# Mutating a minibinder against an Actinophytocola anti-sigma factor antagonist

The target is an anti-sigma factor antagonist from Actinophytocola.

Target sequence: MVVHIEREIHDFVVLTRVHGELDHDSLDQLRRAFATALALATPPFPLVVDLDGVTFLTSAGLNELYLTDQRARARGVDLRIVATRREVLRPMEITRLTDLLDVRETLQDALSTAVTAKQP

Starting binder sequence: MSDKKLAKKGLKIIDKYPKDLKKVKKLLKEKVKPGSEVYDLLLIIANKVEKGDLNKKQSEEVVDNFFN

In silico complex, binder last:
């Protein structure tokens, strides 16, 4: 299955939007997209991964989300996940990944920052 | 010109003045609209190059991957 990945920058928030199935066949694209986002990540601005275009999420995709969150934490970067579809939320709930990840219901909420702009 | 080509031109400016972020910002504003996605991308890269967090090769890879 082919994934389509869109990348955006919103006021120094790096946004990665994923469409399609997150499975073994899409892992190389997914890993590369997340590595690129992490390379651009600039605290205190969050990284945002929008999964609302995802139609199917396997254990391979779940593991990659988990590893990306660990890498973000190591760099002091907040990772925010946009997910509203049951096809995404249910697998995350079953594996308890929703207890670890910062899941937001809207892209607008995920892109917003309550952090004072201290970097000119 | 495409955003990718514009970003690559911006990388040449960053590579020429890797330790002079103020000059890079000034020159980038002349070629890329401030506040645009390409400008913000280049500013992030310029900051990271100045800090030594990205080198020239890594910056080119980031741009290539961002627009791929």
């Amino acid at each position: 299955m082919v994934v389509h990945i869109e990348r955006e920058i919103h006021d120094f928030v790096v946004l990665t939007r994923v469409h399609g199935e997150l499975d073994h066949d899409s892992l190389d694209q997914l890993r590369r997209a997340f590595a690129t986002a992490l390379a651009l990540a600039t605290p205190p601005f969050p990284l945002v991964v929008d999964l609302d275009g995802v139609t199917f999420l396997t254990s391979a995709g779940l593991n990659e989300l988990y590893l990306t969150d660990q890498r973000a934490r190591a760099r002091g970067v907040d990772l925010r996940i946009v997910a509203t579809r049951r096809e995404v939320l249910r697998p995350m709930e079953i594996t308890r990944l929703t207890d670890l990840l910062d899941v937001r219901e809207t892209l607008q909420d995920a892109l917003s920052t309550a952090v004072t702009a201290k970097q000119p | 010109m495409s955003d990718k080509k514009l970003a690559k031109k911006g990388l040449k400016i960053i590579d020429k003045y890797p330790k002079d972020l103020k000059k890079v910002k000034k020159l980038l504003k002349e070629k890329v609209k401030p506040g645009s996605e390409v400008y913000d991308l280049l500013l992030i890269i310029a900051n990271k190059v100045e800090k030594g967090d990205l080198n020239k090769k890594q910056s080119e890879e980031v741009v290539d991957n961002f627009f791929n």

Every structure described here, and every gain, loss or lack of change in binding, is computed rather than measured.

Trial 1. In this binder, Lys48Thr with Asn65Trp is predicted to reduce binding. Lys48, on helix 3, hydrogen-bonds to the backbone of target Ala41, and Asn65, on helix 4, to target Arg7 and Thr36. The mutant docks differently, with Thr48 at target Thr95 and Arg96, and Trp65 against target Arg90, Pro91 and Ile94. The lost polar links may help set the original position.

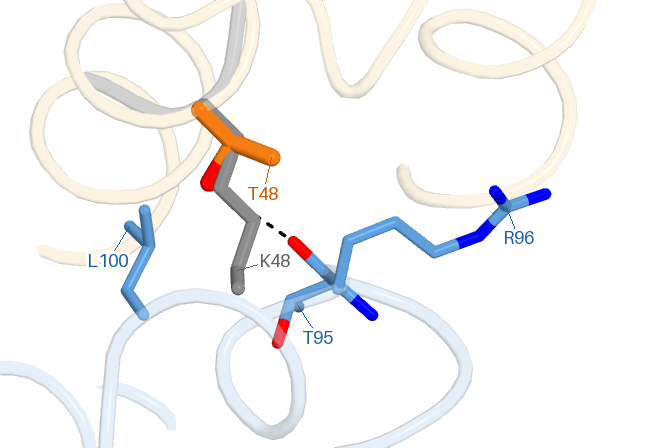
Lys48Thr near target Thr95 and Arg96, with the old binder laid onto the new pose (old side chain gray, new orange, target residues blue). Only one of the repeated predictions is pictured each time, with dashes for its possible hydrogen bonds; some don't hold up in repeat predictions, and the text doesn't count them.

Trial 2. Asn65His leaves the binder's predicted hold far looser than that of the starting design. Asn65 rests on target Thr36 and hydrogen-bonds to it, whereas the mutant cannot be placed reliably. A bulkier imidazole ring may not reproduce the amide's fit.

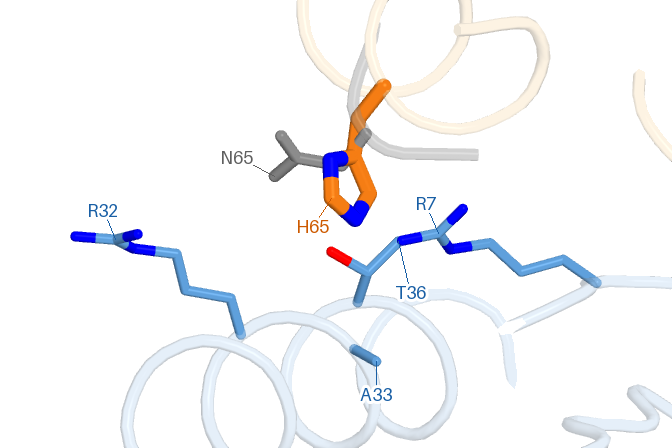
Asn65His beside target Arg7, Arg32 and Thr36.

Trial 3. Carrying Glu37Asp on helix 3, the binder is expected to attach less firmly. Glu37 lies against target Glu8 and Ile9 and hydrogen-bonds to the Ile9 backbone, while Asp37 only grazes Ile9. The charge is unchanged, so the shorter reach is the likely cause.

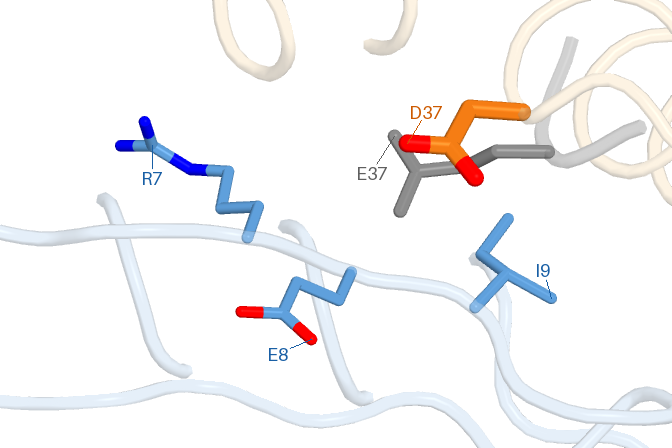
Glu37Asp beside target Arg7, Glu8 and Ile9.

Trial 4. Phe66Leu on helix 4: predicted binding sharply down against the best design so far. The Phe66 ring spans target Arg7, Glu8, Ile9 and Leu40, and with leucine no dependable complex emerges. Hydrophobicity alone seems insufficient to bridge the target's strand and helix.

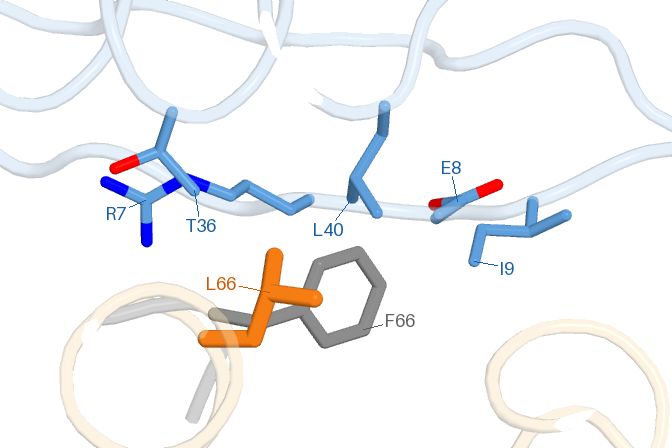
Phe66Leu among target Arg7, Glu8, Ile9 and Leu40.

Trial 5. In this binder, Ile45His on helix 3 greatly reduces computed binding. Ile45 only brushes target Leu40, so its contacts do not explain why the mutant has no convincing placement. A polar ring might disturb the binder's own packing.

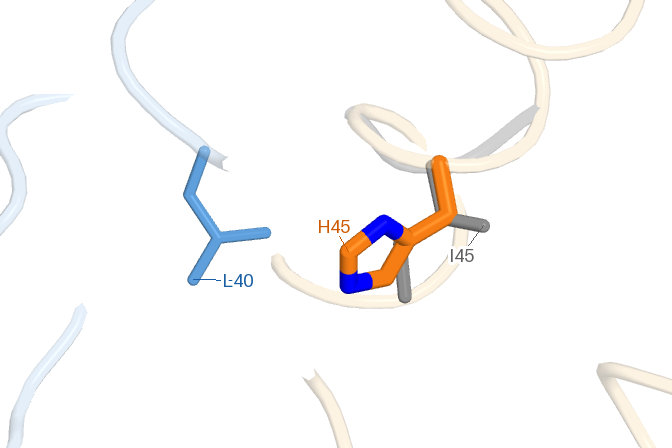
Ile45His near target Leu40, with the variant laid onto the earlier design's pose.

Trial 6. Asn65Met and Phe66Met together leave the modelled hold much looser. They replace the amide bonded to target Thr36 and the ring covering target Ile9 and Leu40, and the binder's position becomes uncertain. Flexible thioethers probably substitute poorly, though the two effects cannot be separated.

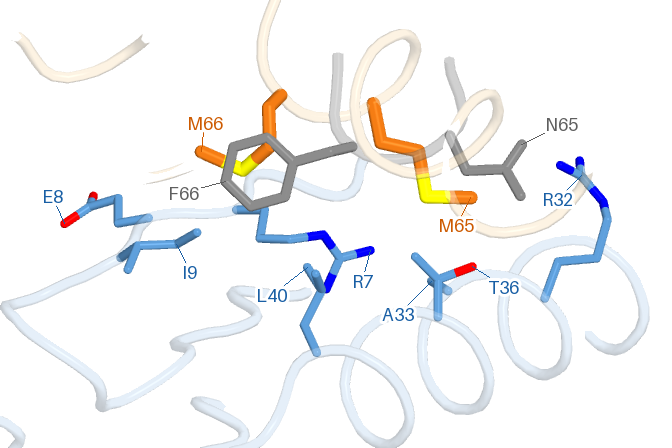
Asn65Met and Phe66Met near target Arg7, Ile9, Thr36 and Leu40.

Trial 7. With Val62Leu and Phe66Met, both on helix 4, the binder is predicted to attach less firmly. Val62 meets only Leu40 on the target, and Leu62 adds Thr36 and Ala39. Met66 trades target Glu8 for Thr36. Elsewhere, binder Asp40 gains a hydrogen bond to the target's Asp11 backbone, and Lys48 leaves target Ala39. The added contacts may not make up for a missing aromatic ring.

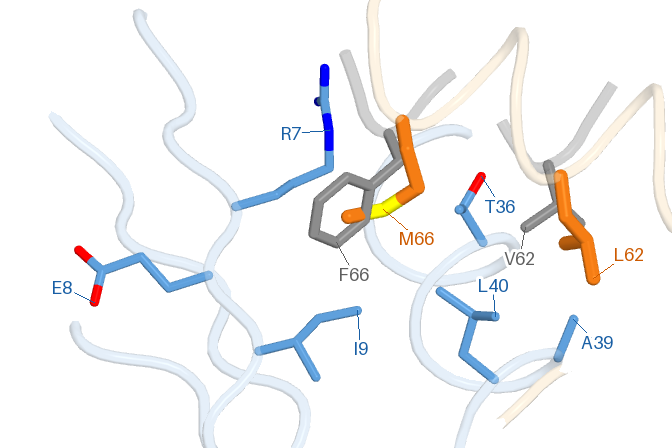
Val62Leu and Phe66Met near target Ile9, Thr36, Ala39 and Leu40.

Trial 8. Glu37Arg plus Lys48Gln: computed binding steeply down. The original residues hydrogen-bond to the target backbone at Ile9 and Ala41, respectively, and the mutant finds no trustworthy arrangement. Reversing one charge and removing the other may loosen both tethers of helix 3.

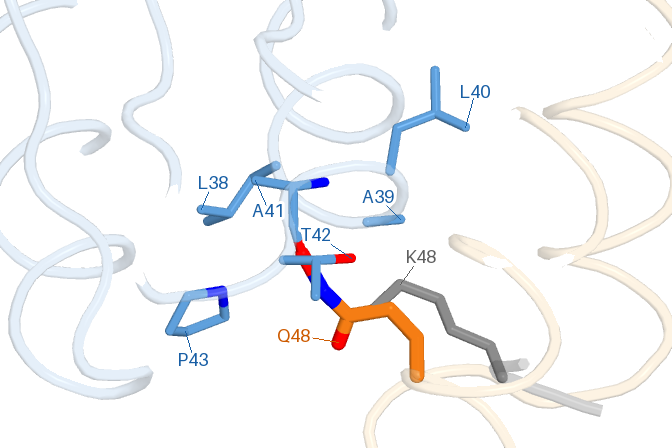
Lys48Gln beside target Ala39, Leu40, Ala41 and Thr42.

Trial 9. In this binder, Asp40His with Lys48Leu reduces predicted binding. Asp40, on helix 3, sits near the like charge of target Asp11, while Lys48 bonds to the target's Ala41 backbone. The mutant relocates, setting His40 against target Ser59 and Ala60, with Leu48 just reaching target Thr95. The move obscures any benefit from removing the repulsion.

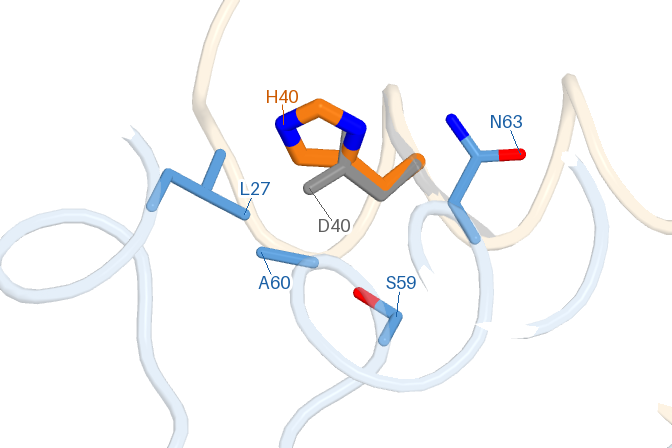
Asp40His near target Ser59 and Ala60, with the old binder laid onto the new pose.

Trial 10. Glu37Pro and Val62Ile leave the predicted grip looser. Ile62 keeps target Leu40 and adds Ala39, but Pro37 loses the hydrogen bond to target Ile9 and scarcely meets that residue. The resemblance to Glu37Asp suggests that this loss contributes.

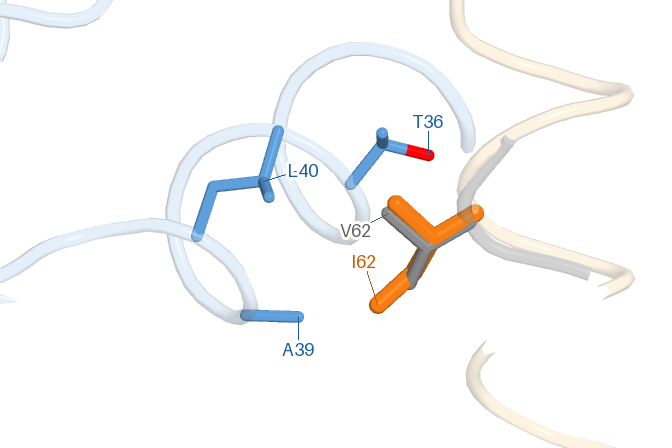
Val62Ile beside target Thr36, Ala39 and Leu40.

Trial 11. Carrying Ile45Arg and Lys48Arg, the binder is expected to attach far less firmly. Both original residues border target Leu40, and the mutant has no well-defined position. Two bulky, charged guanidinium groups may crowd this hydrophobic spot.

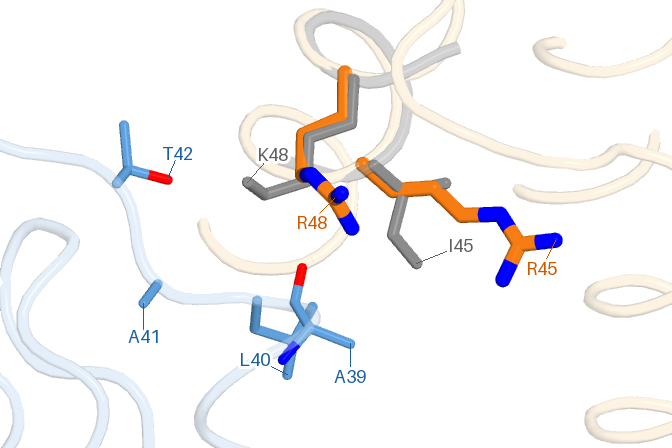
Ile45Arg and Lys48Arg near target Ala39, Leu40 and Ala41, with the variant laid onto the earlier design's pose.

Trial 12. Asp40Lys on the binder: predicted binding up. The negative charge beside target Asp11 disappears, and Lys40 lies against target Ile9 and hydrogen-bonds to its backbone. Relief of repulsion and the new contact may both help. The mutation is carried forward as the best design so far.

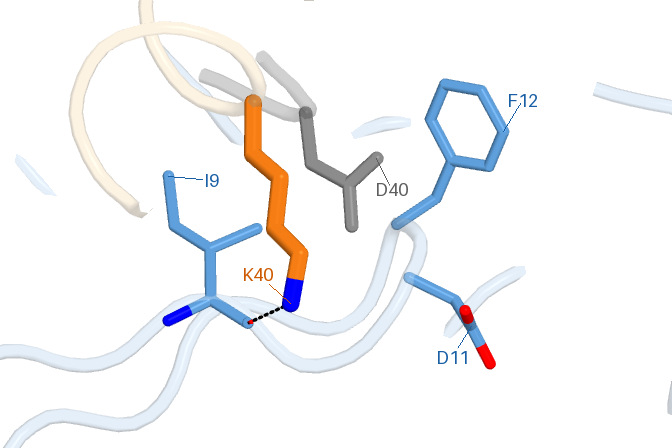
Asp40Lys beside target Ile9, Asp11 and Phe12.

Trial 13. In this new binder, Glu37Leu with Phe66Leu greatly reduces modelled binding. Leu37 touches target Ile9, but its side chain cannot make the hydrogen bond of Glu37. Leu66 rests on target Arg7 and Thr36, giving up the ring's contacts with Ile9 and Leu40. Both losses plausibly matter, and Phe66Leu is already costly alone in trial 4.

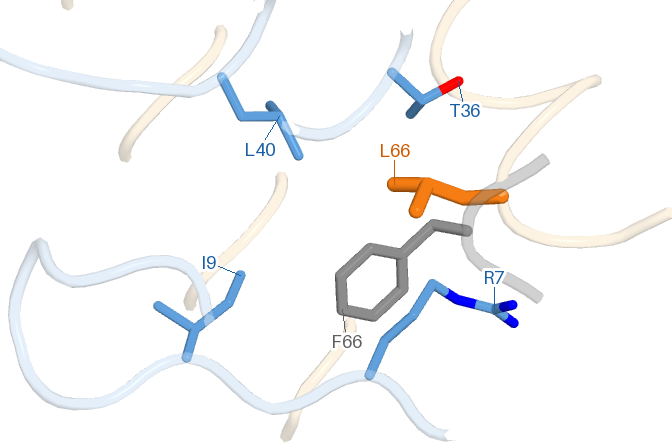
Phe66Leu among target Arg7, Ile9, Thr36 and Leu40.

Trial 14. Leu41Val, on helix 3, and Asn65Asp leave the predicted hold tighter than that of the best design so far. Asp65 keeps the hydrogen bonds to target Arg7 and Thr36, and adds a salt bridge to Arg7 and contact with Arg32. Val41 retains target Ile9 but releases Leu40, which binder Ile45 now meets, while Phe66 gains target Thr36. A carboxylate near two arginines is a plausible source of the gain, though neither mutation is tested alone. Both are carried forward alongside Lys40.

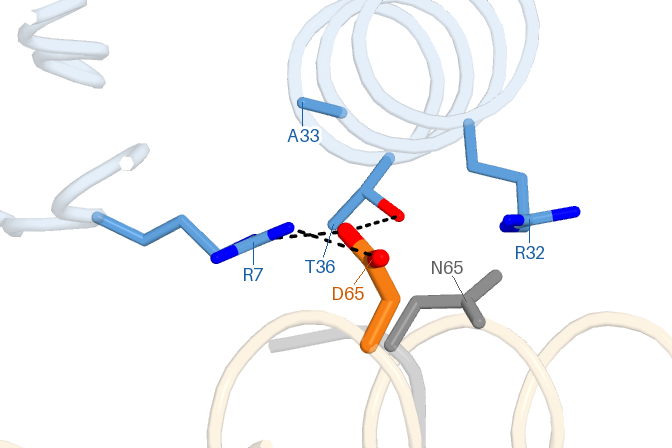
Asn65Asp beside target Arg7, Arg32 and Thr36.

Trial 15. With Lys48Leu, the binder is predicted to attach much less firmly. Lys48 hydrogen-bonds to the backbone of target Ala39 and Ala41, where a helix ends. Leu48 merely skims target Ala39 and Leu40, and binder Asp65 loses its packing against target Arg7. The lysine amine probably caps exposed carbonyls, which a hydrocarbon cannot do.

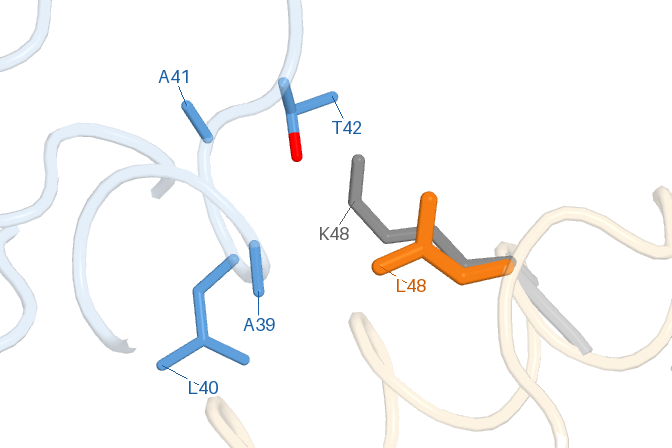
Lys48Leu beside target Ala39, Leu40 and Ala41.

Trial 16. Phe66Tyr: computed binding roughly flat. The ring still covers target Arg7, Ile9, Thr36 and Leu40, and Tyr66 hydrogen-bonds to the target's Glu8 backbone. Binder Glu37 and Lys40 gain contacts with that strand, while Ile45 and Asp65 lose some packing, so the changes may cancel. Phe66 stays.

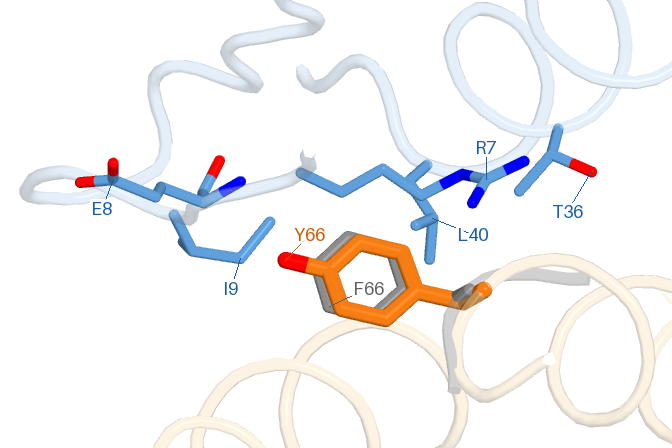
Phe66Tyr among target Arg7, Glu8, Ile9 and Leu40.

Trial 17. In this binder, Val41Ser with Phe66Thr severely reduces predicted binding. Val41 and Phe66 both lean on target Ile9, and the mutant yields no credible complex. Small polar side chains probably cover this hydrophobic surface poorly.

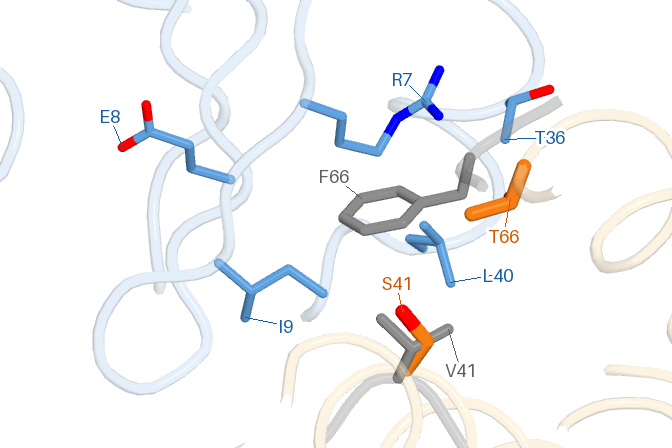
Val41Ser and Phe66Thr near target Arg7, Ile9 and Leu40.

Trial 18. Glu61Arg and Asp65His, both on helix 4, leave the modelled hold far looser. Glu61 only grazes target Thr36, and Arg61 finds no lasting partner. His65 keeps its backbone hydrogen bond to target Arg7 but loses the salt bridge and the Thr36 hydrogen bond. Binder Glu37 and Lys40 gain contacts, yet removing negative charge near the target's arginines may outweigh them.

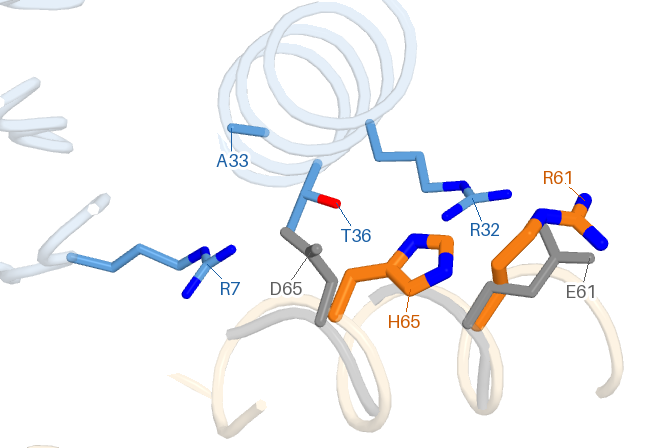
Glu61Arg and Asp65His near target Arg7, Arg32 and Thr36.

Trial 19. Carrying Lys40Tyr and Val41Leu, the binder is expected to attach about as firmly as the best design so far. Both positions leave target Ile9, Tyr40 for target Asp11 and Phe12, and Leu41 for target Leu40. Binder Glu37 and Leu43 gain packing while Asp65 and Phe66 lose some, apparently an even trade. Neither mutation is kept.

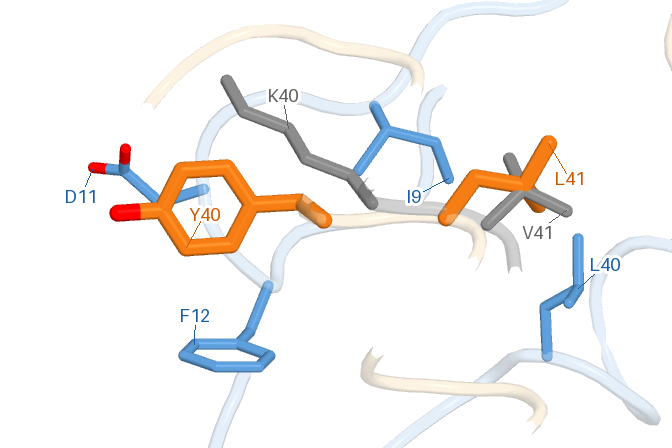
Lys40Tyr and Val41Leu near target Ile9, Asp11, Phe12 and Leu40.

The best design overall comes from trial 14 and carries Asp40Lys, Leu41Val and Asn65Asp. It is predicted to bind far better than the start, with a confidently modelled interface.

Final binder sequence: MSDKKLAKKGLKIIDKYPKDLKKVKKLLKEKVKPGSEVYKVLLIIANKVEKGDLNKKQSEEVVDDFFN

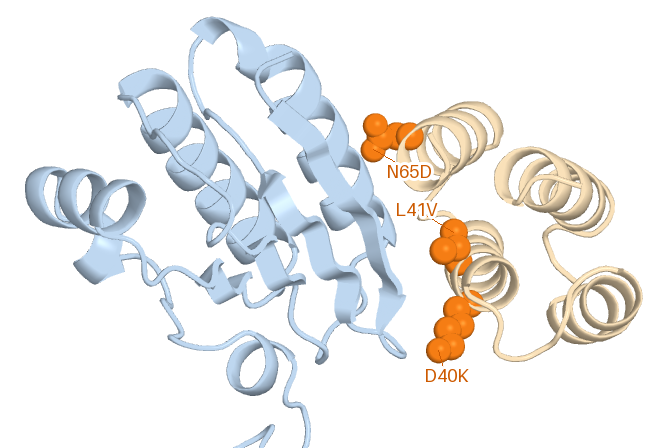
The whole final complex, with the target pale blue, the binder pale orange and side chains that differ from the start as orange spheres.

The predictions favor a binder that covers target Ile9, Phe12 and Leu40 with hydrophobic side chains, here Val41, Ile44, Ile45, Val62 and Phe66. Binder position 66 does best with an aromatic ring, either phenylalanine or tyrosine. Ile44 touches all three target residues, but no trial tests it.

Around this patch, they favor lysine at binder position 48, bonding to the target backbone at Ala39 and Ala41, and a short polar residue at 65, probably best as aspartate facing target Arg7, Arg32 and Thr36. At binder position 40, lysine outperforms aspartate, and tyrosine is tolerated together with Leu41. Glutamate fares best at 37, although it is not among the final design's main contacts.

The predictions argue against aspartate beside target Asp11, a shorter side chain at binder position 37, histidine at 45 or 65, leucine at 48, and loss of the ring at 66.